# Mutating a minibinder against a Halorubrum type IV pilin

Target, type IV pilin from Halorubrum sp. Atlit-26R (possibly a single domain): MDTLKSSASSSNLTRRLGLGDQLGDTAPQATFTIDDNSTDTINITKTGGQSIDGDDLALSVDGERVNESIGGGPWQTGERRQISSDSEFAGGEAVVRIIHDPSGNAIFERTWDFS

Starting minibinder, 94 residues: SSYYLVKRVKAAARELAKEAGLDPSKVINTALELLSQLRNKDPDVRIEYDENGNPFVRRPLRDKKTGTRYTVVVKLAEEGGRPYLEITVRVEPN

Predicted structure:
């Protein structure tokens, strides 16, 4: 009689990352305006403040992060970026945030109508 | 200057997703959002505590391709007075 084992139990896969002093980075100050959107992109112009590395930024919509990063390297005032979402936006109003990953803080928040 | 915690979290979450056979993008984005929620102590987020008092946040999910139910957990803990971030993917039985 062969012993057949099937597990119905949960399994945990874990990684640990030592932190040292890395929590609590200061968020940069910047201003933005949302220009328009498509079904899976949104165009945002940086209107003021410090240059910020776009690779440190991500987009969040209604509390869900929609991309790994905004990307494009240093984001200067006056520059517009087309920001991709991993999935299509739901229609209607949602809260758009730009998250600064090194600080963990949202540096921009605005309600936007994706209709 | 930029700290590389987010890049380390992305790499860890990608490895966990591959080990579990899950969509890496969803696991990565969830882990990073949970990290942000934990660091900001968002009052609308339910922060839970383990038996040692370590705060964590979690989100149950279902993988679109496989239907697998799983939970992503991000915990801030200490060991020997040194802080660490613990990222867990808990795959649930069907």
């Amino acid at each position: 009689m062969d012993t057949l084992k099937s597990s119905a139990s949960s399994s945990n896969l874990t990684r640990r990352l030592g932190l040292g002093d890395q929590l609590g980075d200061t968020a940069p100050q910047a201003t933005f305006t949302i220009d328009d959107n498509s079904t899976d992109t949104i165009n945002i112009t940086k209107t003021g403040g410090q240059s910020i590395d776009g690779d440190d930024l991500a987009l969040s919509v209604d509390g869900e992060r929609v991309n790994e990063s905004i990307g494009g390297g240093p984001w200067q005032t006056g520059e517009r970026r087309q920001i991709s979402s991993d999935s299509e936006f739901a229609g209607g109003e949602a809260v758009v945030r730009i998250i600064h990953d090194p600080s963990g803080n949202a540096i921009f928040e605005r309600t936007w109508d994706f209709s | 200057s930029s700290y590389y915690l987010v890049k380390r979290v992305k790499a860890a979450a990608r490895e966990l997703a591959k080990e579990a056979g899950l969509d890496p993008s969803k696991v990565i984005n969830t882990a990073l959002e949970l990290l942000s929620q934990l660091r900001n102590k968002d009052p609308d987020v339910r922060i839970e505590y383990d038996e040692n008092g370590n705060p964590f946040v979690r989100r149950p999910l279902r993988d679109k391709k496989t239907g697998t139910r799983y939970t992503v957990v991000v915990k801030l803990a200490e060991e020997g007075g040194r802080p660490y971030l613990e990222i867990t993917v808990r795959v649930e039985p069907n």

The binder's strand 4 paired with the target's backbone from S11 to L19. Helix 1 lay against target R15, L17 and L19, and helix 2 met the loops around target R65 and G104. All structures and binding changes here were predicted, not measured.

## Round 1: Y to R at position 3

The variant was predicted to associate as readily as the current lead, the starting design. In the binder's N-terminal loop, Y3 had grazed target D25 and P102. R3 formed salt bridges with target D53 and D56, but binder R8 lost its hydrogen bond to target Q22.

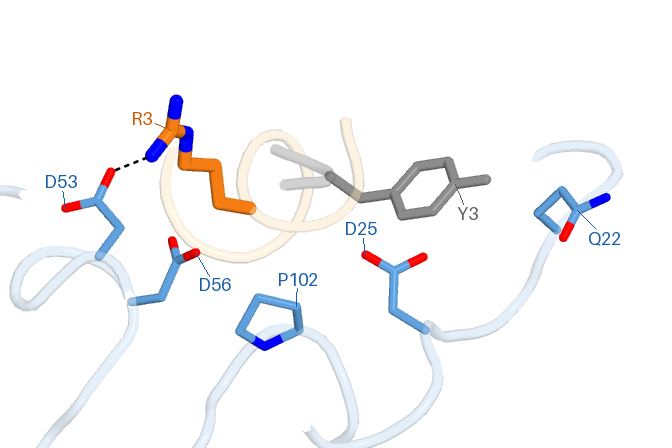
Y to R at position 3 with target D25, D53, D56 and P102, showing the old side chain gray, the new orange and the target blue. Throughout, dashed lines are the polar contacts of just the one model drawn; some don't hold up in repeat predictions, and the text doesn't count them.

## Round 2: R to N at position 8, R to Y at position 90

The predicted outcome was a loss of affinity. Binder R8, in helix 1, had rested against target L17 and hydrogen-bonded to Q22 and the G18 backbone. Binder R90, in strand 4, had touched target N12. Asparagine may be too short to replace R8, but the variant could not be placed reliably, and neither mutation was tested alone.

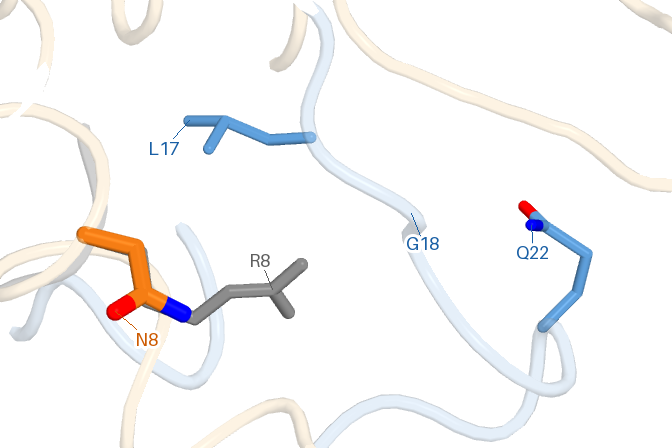
R to N at position 8 with target L17, G18 and Q22.

## Round 3: Y to R at position 3, Y to F at position 84

The computed call was neutral. This time binder R3 found no stable partner. In strand 4, F84 leaned on target R16 as tyrosine had, suggesting that the ring sufficed. Binder R14 lost its salt bridge to target E68.

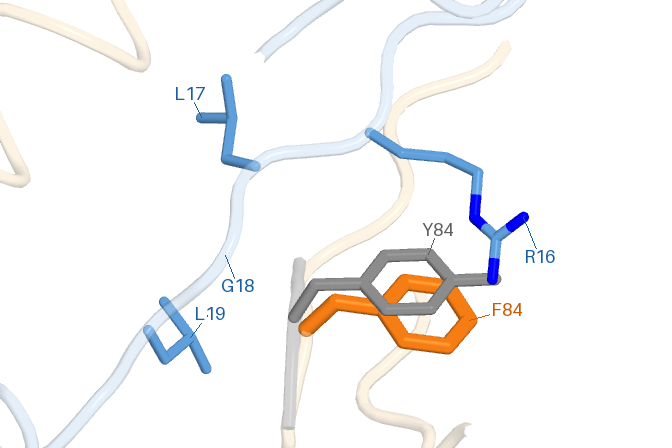
Y to F at position 84 with target R16 through L19.

## Round 4: V to Y at position 6, S to Y at position 36

Computed binding was flat against the current lead. In helix 1, Y6 extended valine's contact with target D101 to P102. In helix 2, Y36 traded serine's hydrogen bond to the target G104 backbone for contact with R97, I99, N105 and A106. Hydrogen bonds lost by binder R8 and R39 may have offset the added surface.

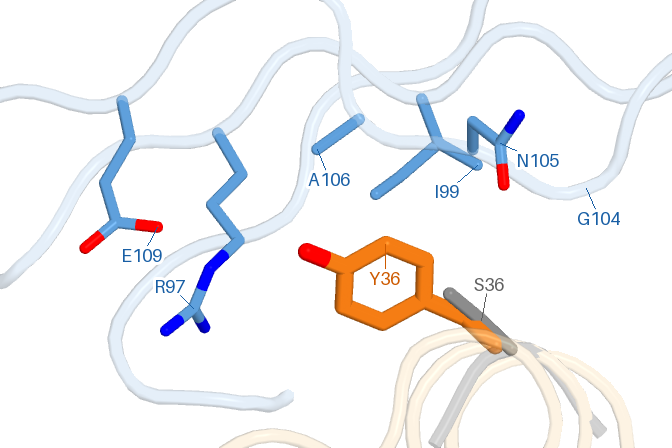
S to Y at position 36 with target R97, I99, G104, N105 and A106.

## Round 5: V to Y at position 6

Alone, this mutation performed on par with the current lead in the model. Y6 again covered target D101 and P102, and also hydrogen-bonded to D56. Binder R39 again lost its bond to the target P102 backbone.

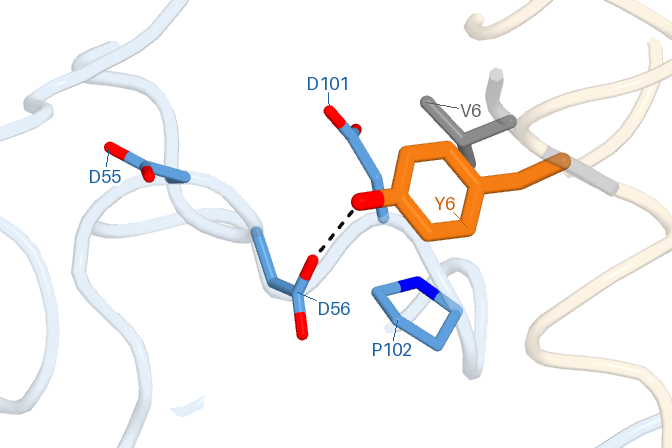
V to Y at position 6 with target D56, D101 and P102.

## Round 6: V to L at position 89

Predicted binding was preserved. This strand 4 position paired with target L13 through backbone hydrogen bonding, which leucine supplied as valine had.

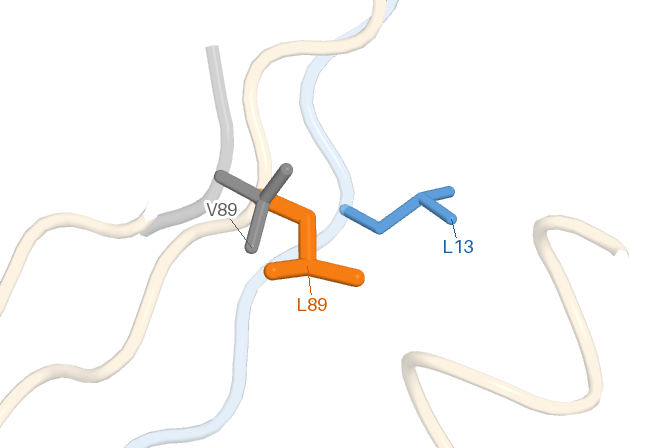
V to L at position 89 with target L13.

## Round 7: P to A at position 93

The mutant was expected to associate about as readily as the current lead. In the binder's C-terminal loop, proline had rested on target S10, whereas alanine only brushed A8 and S9. This peripheral contact seemed dispensable.

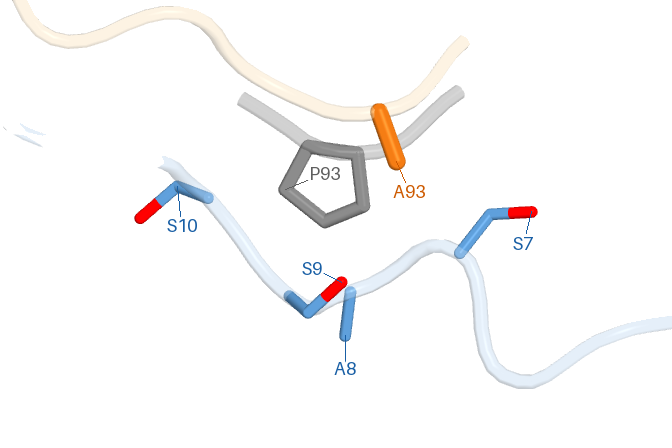
P to A at position 93 with target A8, S9 and S10.

## Round 8: L to T at position 76

No change in affinity was predicted. In strand 3, leucine had made hydrophobic contact with target L23. The smaller, more polar threonine gave that up and just reached target L19, apparently at little cost.

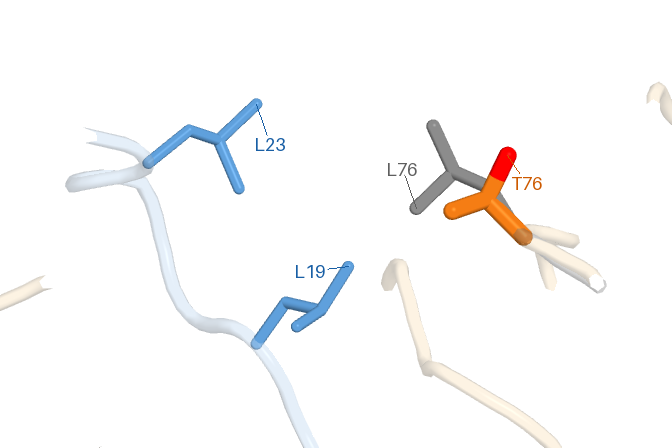
L to T at position 76 with target L19 and L23.

## Round 9: L to V at position 16, L to D at position 85

The computed verdict was unfavorable. Binder L16, in helix 1, had covered target L13, T14 and R15. Binder L85, in strand 4, had paired with the target L17 backbone and touched L19. A charge beside these leucines was plausibly costly, but the shorter valine could also have contributed, and the model gave no trustworthy placement.

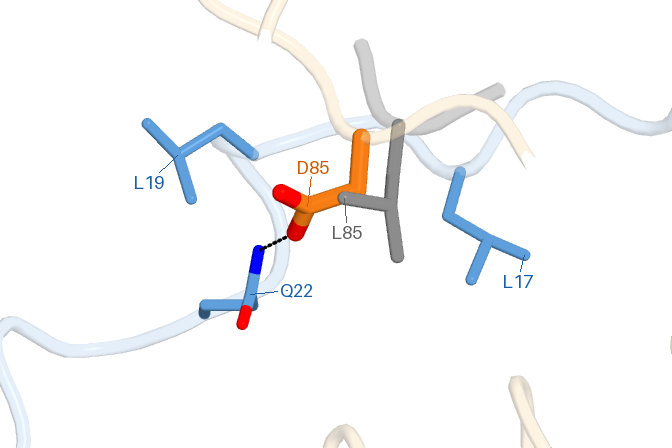
L to D at position 85 with target L17, L19 and Q22.

## Round 10: R to I at position 39

The computed outcome was flat for binding. In helix 2, arginine had hydrogen-bonded to the backbone of target Q22, D101 and P102, and touched L23 and G104. Isoleucine kept only the L23 contact, so those bonds perhaps contributed little overall.

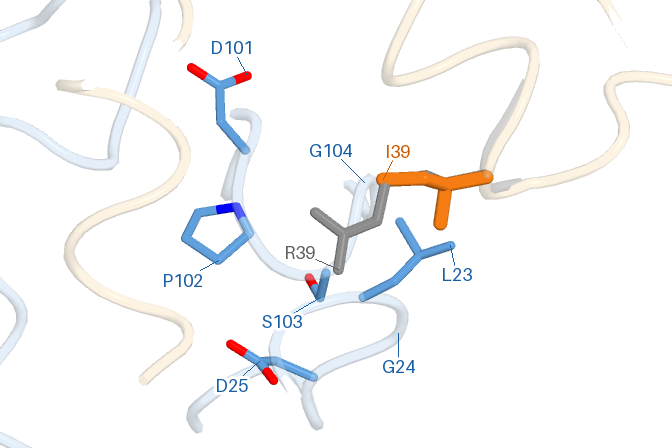
R to I at position 39 with target L23, D101, P102 and G104.

## Round 11: E to P at position 33, P to A at position 83

In the model, the variant matched the current lead. Proline usually strains a helix, yet P33 in helix 2 kept glutamate's contact with target R65. In strand 4, A83 retained both backbone pairing and packing with target L19.

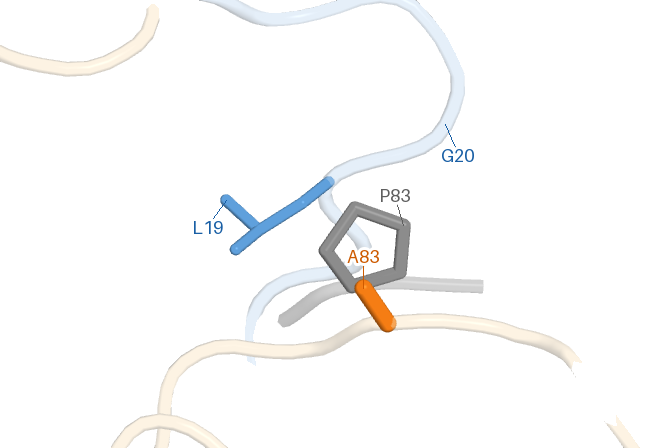
P to A at position 83 with target L19 and G20.

## Round 12: N to S at position 29, P to E at position 93

Modelled binding held steady. In helix 2, N29 had touched target R65 and N67 and hydrogen-bonded to D86, while the shorter serine made no lasting contact. Near the binder's C-terminus, E93 left target S10 and skimmed S9. Neither original side chain appeared essential.

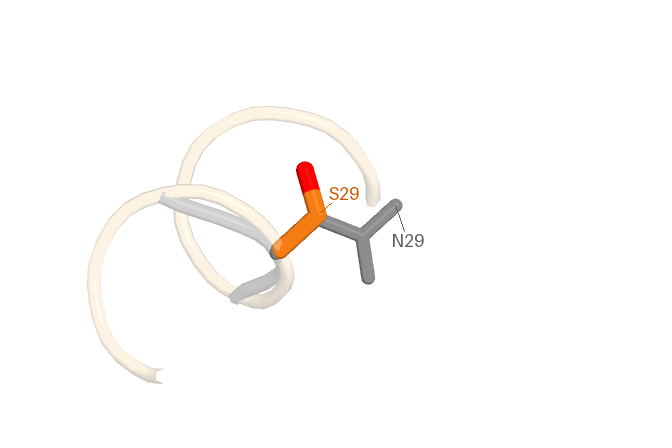
N to S at position 29, with the old binder overlaid on the new pose and no target residue near enough to draw.

## Round 13: L to M at position 32, S to Y at position 36

The variant was predicted to associate more readily than the current lead, and replaced it. In helix 2, the longer, flexible M32 kept leucine's contact with target R65 and also reached D101. Y36 gave up the target G104 bond to lie across R97, I99, N105 and A106, while binder E33 gained a hydrogen bond to target S60.

The pair probably filled this surface better. Y36 had made the same contacts in round 4 without a predicted gain, however, and M32 was never tested alone, so neither could take sole credit.

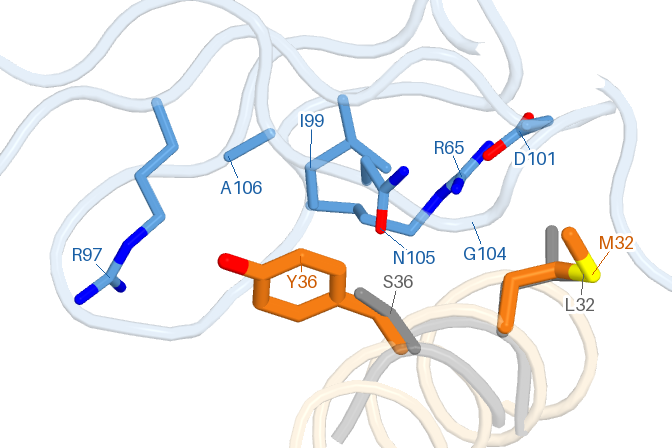
L to M at position 32 and S to Y at position 36 with target R65, R97, I99, D101 and A106.

## Round 14: Y to L at position 36, N to L at position 40

The prediction was a drop in affinity, so the current lead stayed. Neither helix 2 leucine engaged the target consistently. The tyrosine's contacts with target R97, I99, N105 and A106 disappeared, as did the asparagine's bond to the G104 backbone. Hydrophobicity alone seemed a poor substitute for reach and hydrogen bonding.

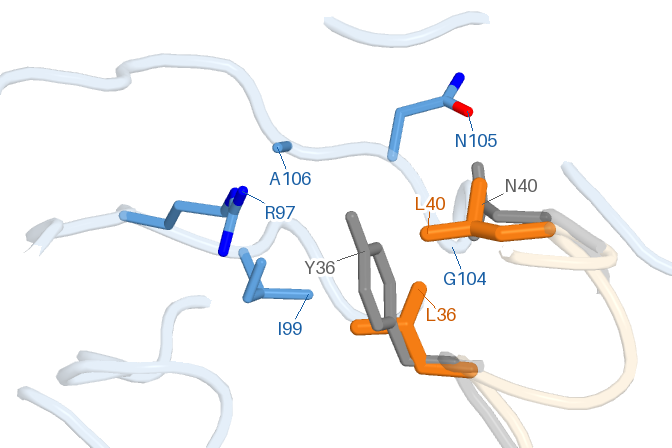
Y to L at position 36 and N to L at position 40 with target R97, I99, G104, N105 and A106.

## Round 15: Y to R at position 3

On this background the computed call was favorable, and R3 was carried forward. Tyrosine had only skimmed target D25, whereas arginine formed a salt bridge with D56 and lay against P102. Positive charge plausibly suited this acidic patch, but the same bridge had appeared in round 1, so the contacts did not fully explain the gain.

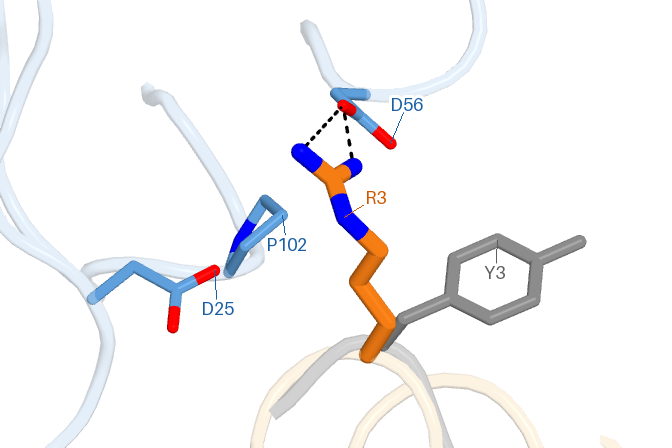
Y to R at position 3 with target D25, D56 and P102.

## Round 16: R to A at position 14, E to T at position 33

The computed outcome was negative for binding, and both mutations were dropped. In helix 1, alanine removed the salt bridge to target E68. In helix 2, threonine lost glutamate's hydrogen bond to target S60 and most of its contact with G63 through R65. Binder Y36 also slipped off target R97 and A106. Either mutation could have been responsible.

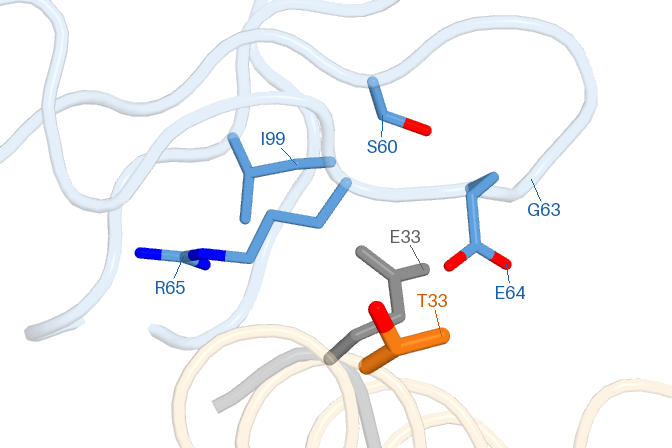
E to T at position 33 with target S60, G63, E64 and R65.

## Round 17: P to R at position 93

The variant was modelled as level with the current lead and was not kept. Proline had touched target A8 through S10. Arginine instead made a backbone-to-backbone hydrogen bond with S9, which proline, lacking an amide hydrogen, could not donate. The exchange appeared even.

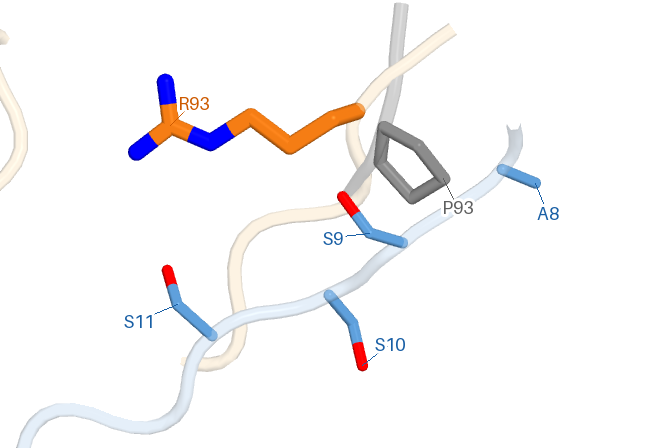
P to R at position 93 with target A8 through S11.

## Round 18: V to Y at position 6

Predicted binding was enhanced, and this variant became the current lead. The larger ring added target P102 to valine's D101 contact. Binder K10 gained a salt bridge to target D101, while binder S2 let go of target D25 and P102. Aromatic rings pack well against proline, but that contact had brought no predicted gain in round 5, so the benefit probably depended on the intervening mutations.

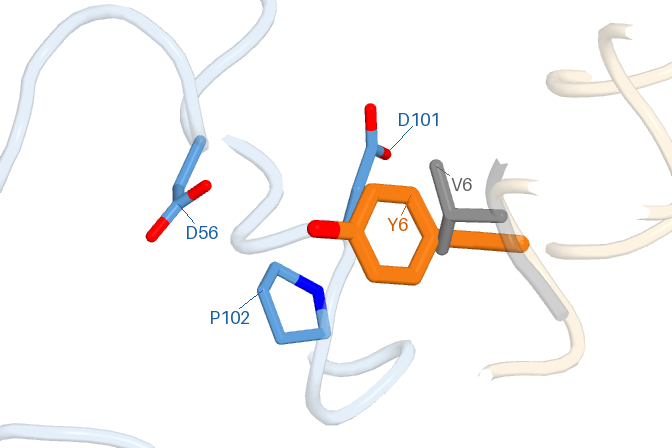
V to Y at position 6 with target D56, D101 and P102.

## Round 19: Y to F at position 84

The mutant was expected to associate as readily as the current lead and was not kept. Without its hydroxyl, the ring lost the hydrogen bond and packing with target R16 and settled against L17 and G18, apparently a fair trade.

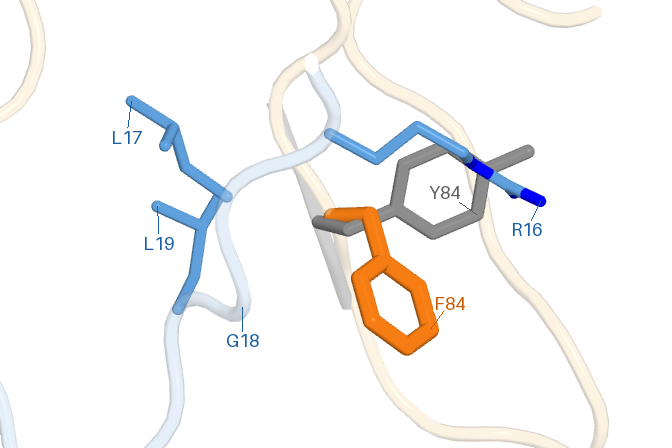
Y to F at position 84 with target R16, L17 and G18.

## The final design

The best design came from round 18 and carried R3, Y6, M32 and Y36. It was predicted to bind far better than the start, with a confidently modelled interface. Here R3 contacted target L23 and the D21 backbone instead of D56, so its partner remained uncertain.

Final sequence: SSRYLYKRVKAAARELAKEAGLDPSKVINTAMELLYQLRNKDPDVRIEYDENGNPFVRRPLRDKKTGTRYTVVVKLAEEGGRPYLEITVRVEPN

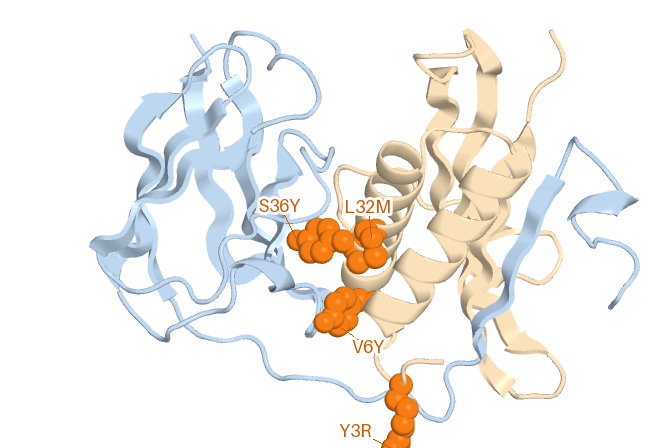
The final complex, with the target pale blue, the binder pale orange and side chains that differ from the start as orange spheres.

## What this target wants

The predictions favored a binder strand, positions 83 to 91, paired with target S11 to L19, with hydrophobic L5, V9, L16 and L85 covering the target's leucines. Around that core, they favored binder R8 reaching target Q22, R14 opposite E68, and acidic residues facing R15 and R16.

The predicted gains came from larger side chains around the target's R97 to A106 stretch: methionine at 32 together with tyrosine at 36, then arginine at 3 and tyrosine at 6. The last two helped only once the first pair was present. Binder positions 29, 39, 76, 83, 84, 89 and 93 tolerated the substitutions tried.

The predictions argued against charge at binder position 85, shorter side chains at 8, 14 or 16, threonine at 33, leucine at 36 or 40, and tyrosine at 90. Each was tested only in a pair, so these cautions remain tentative.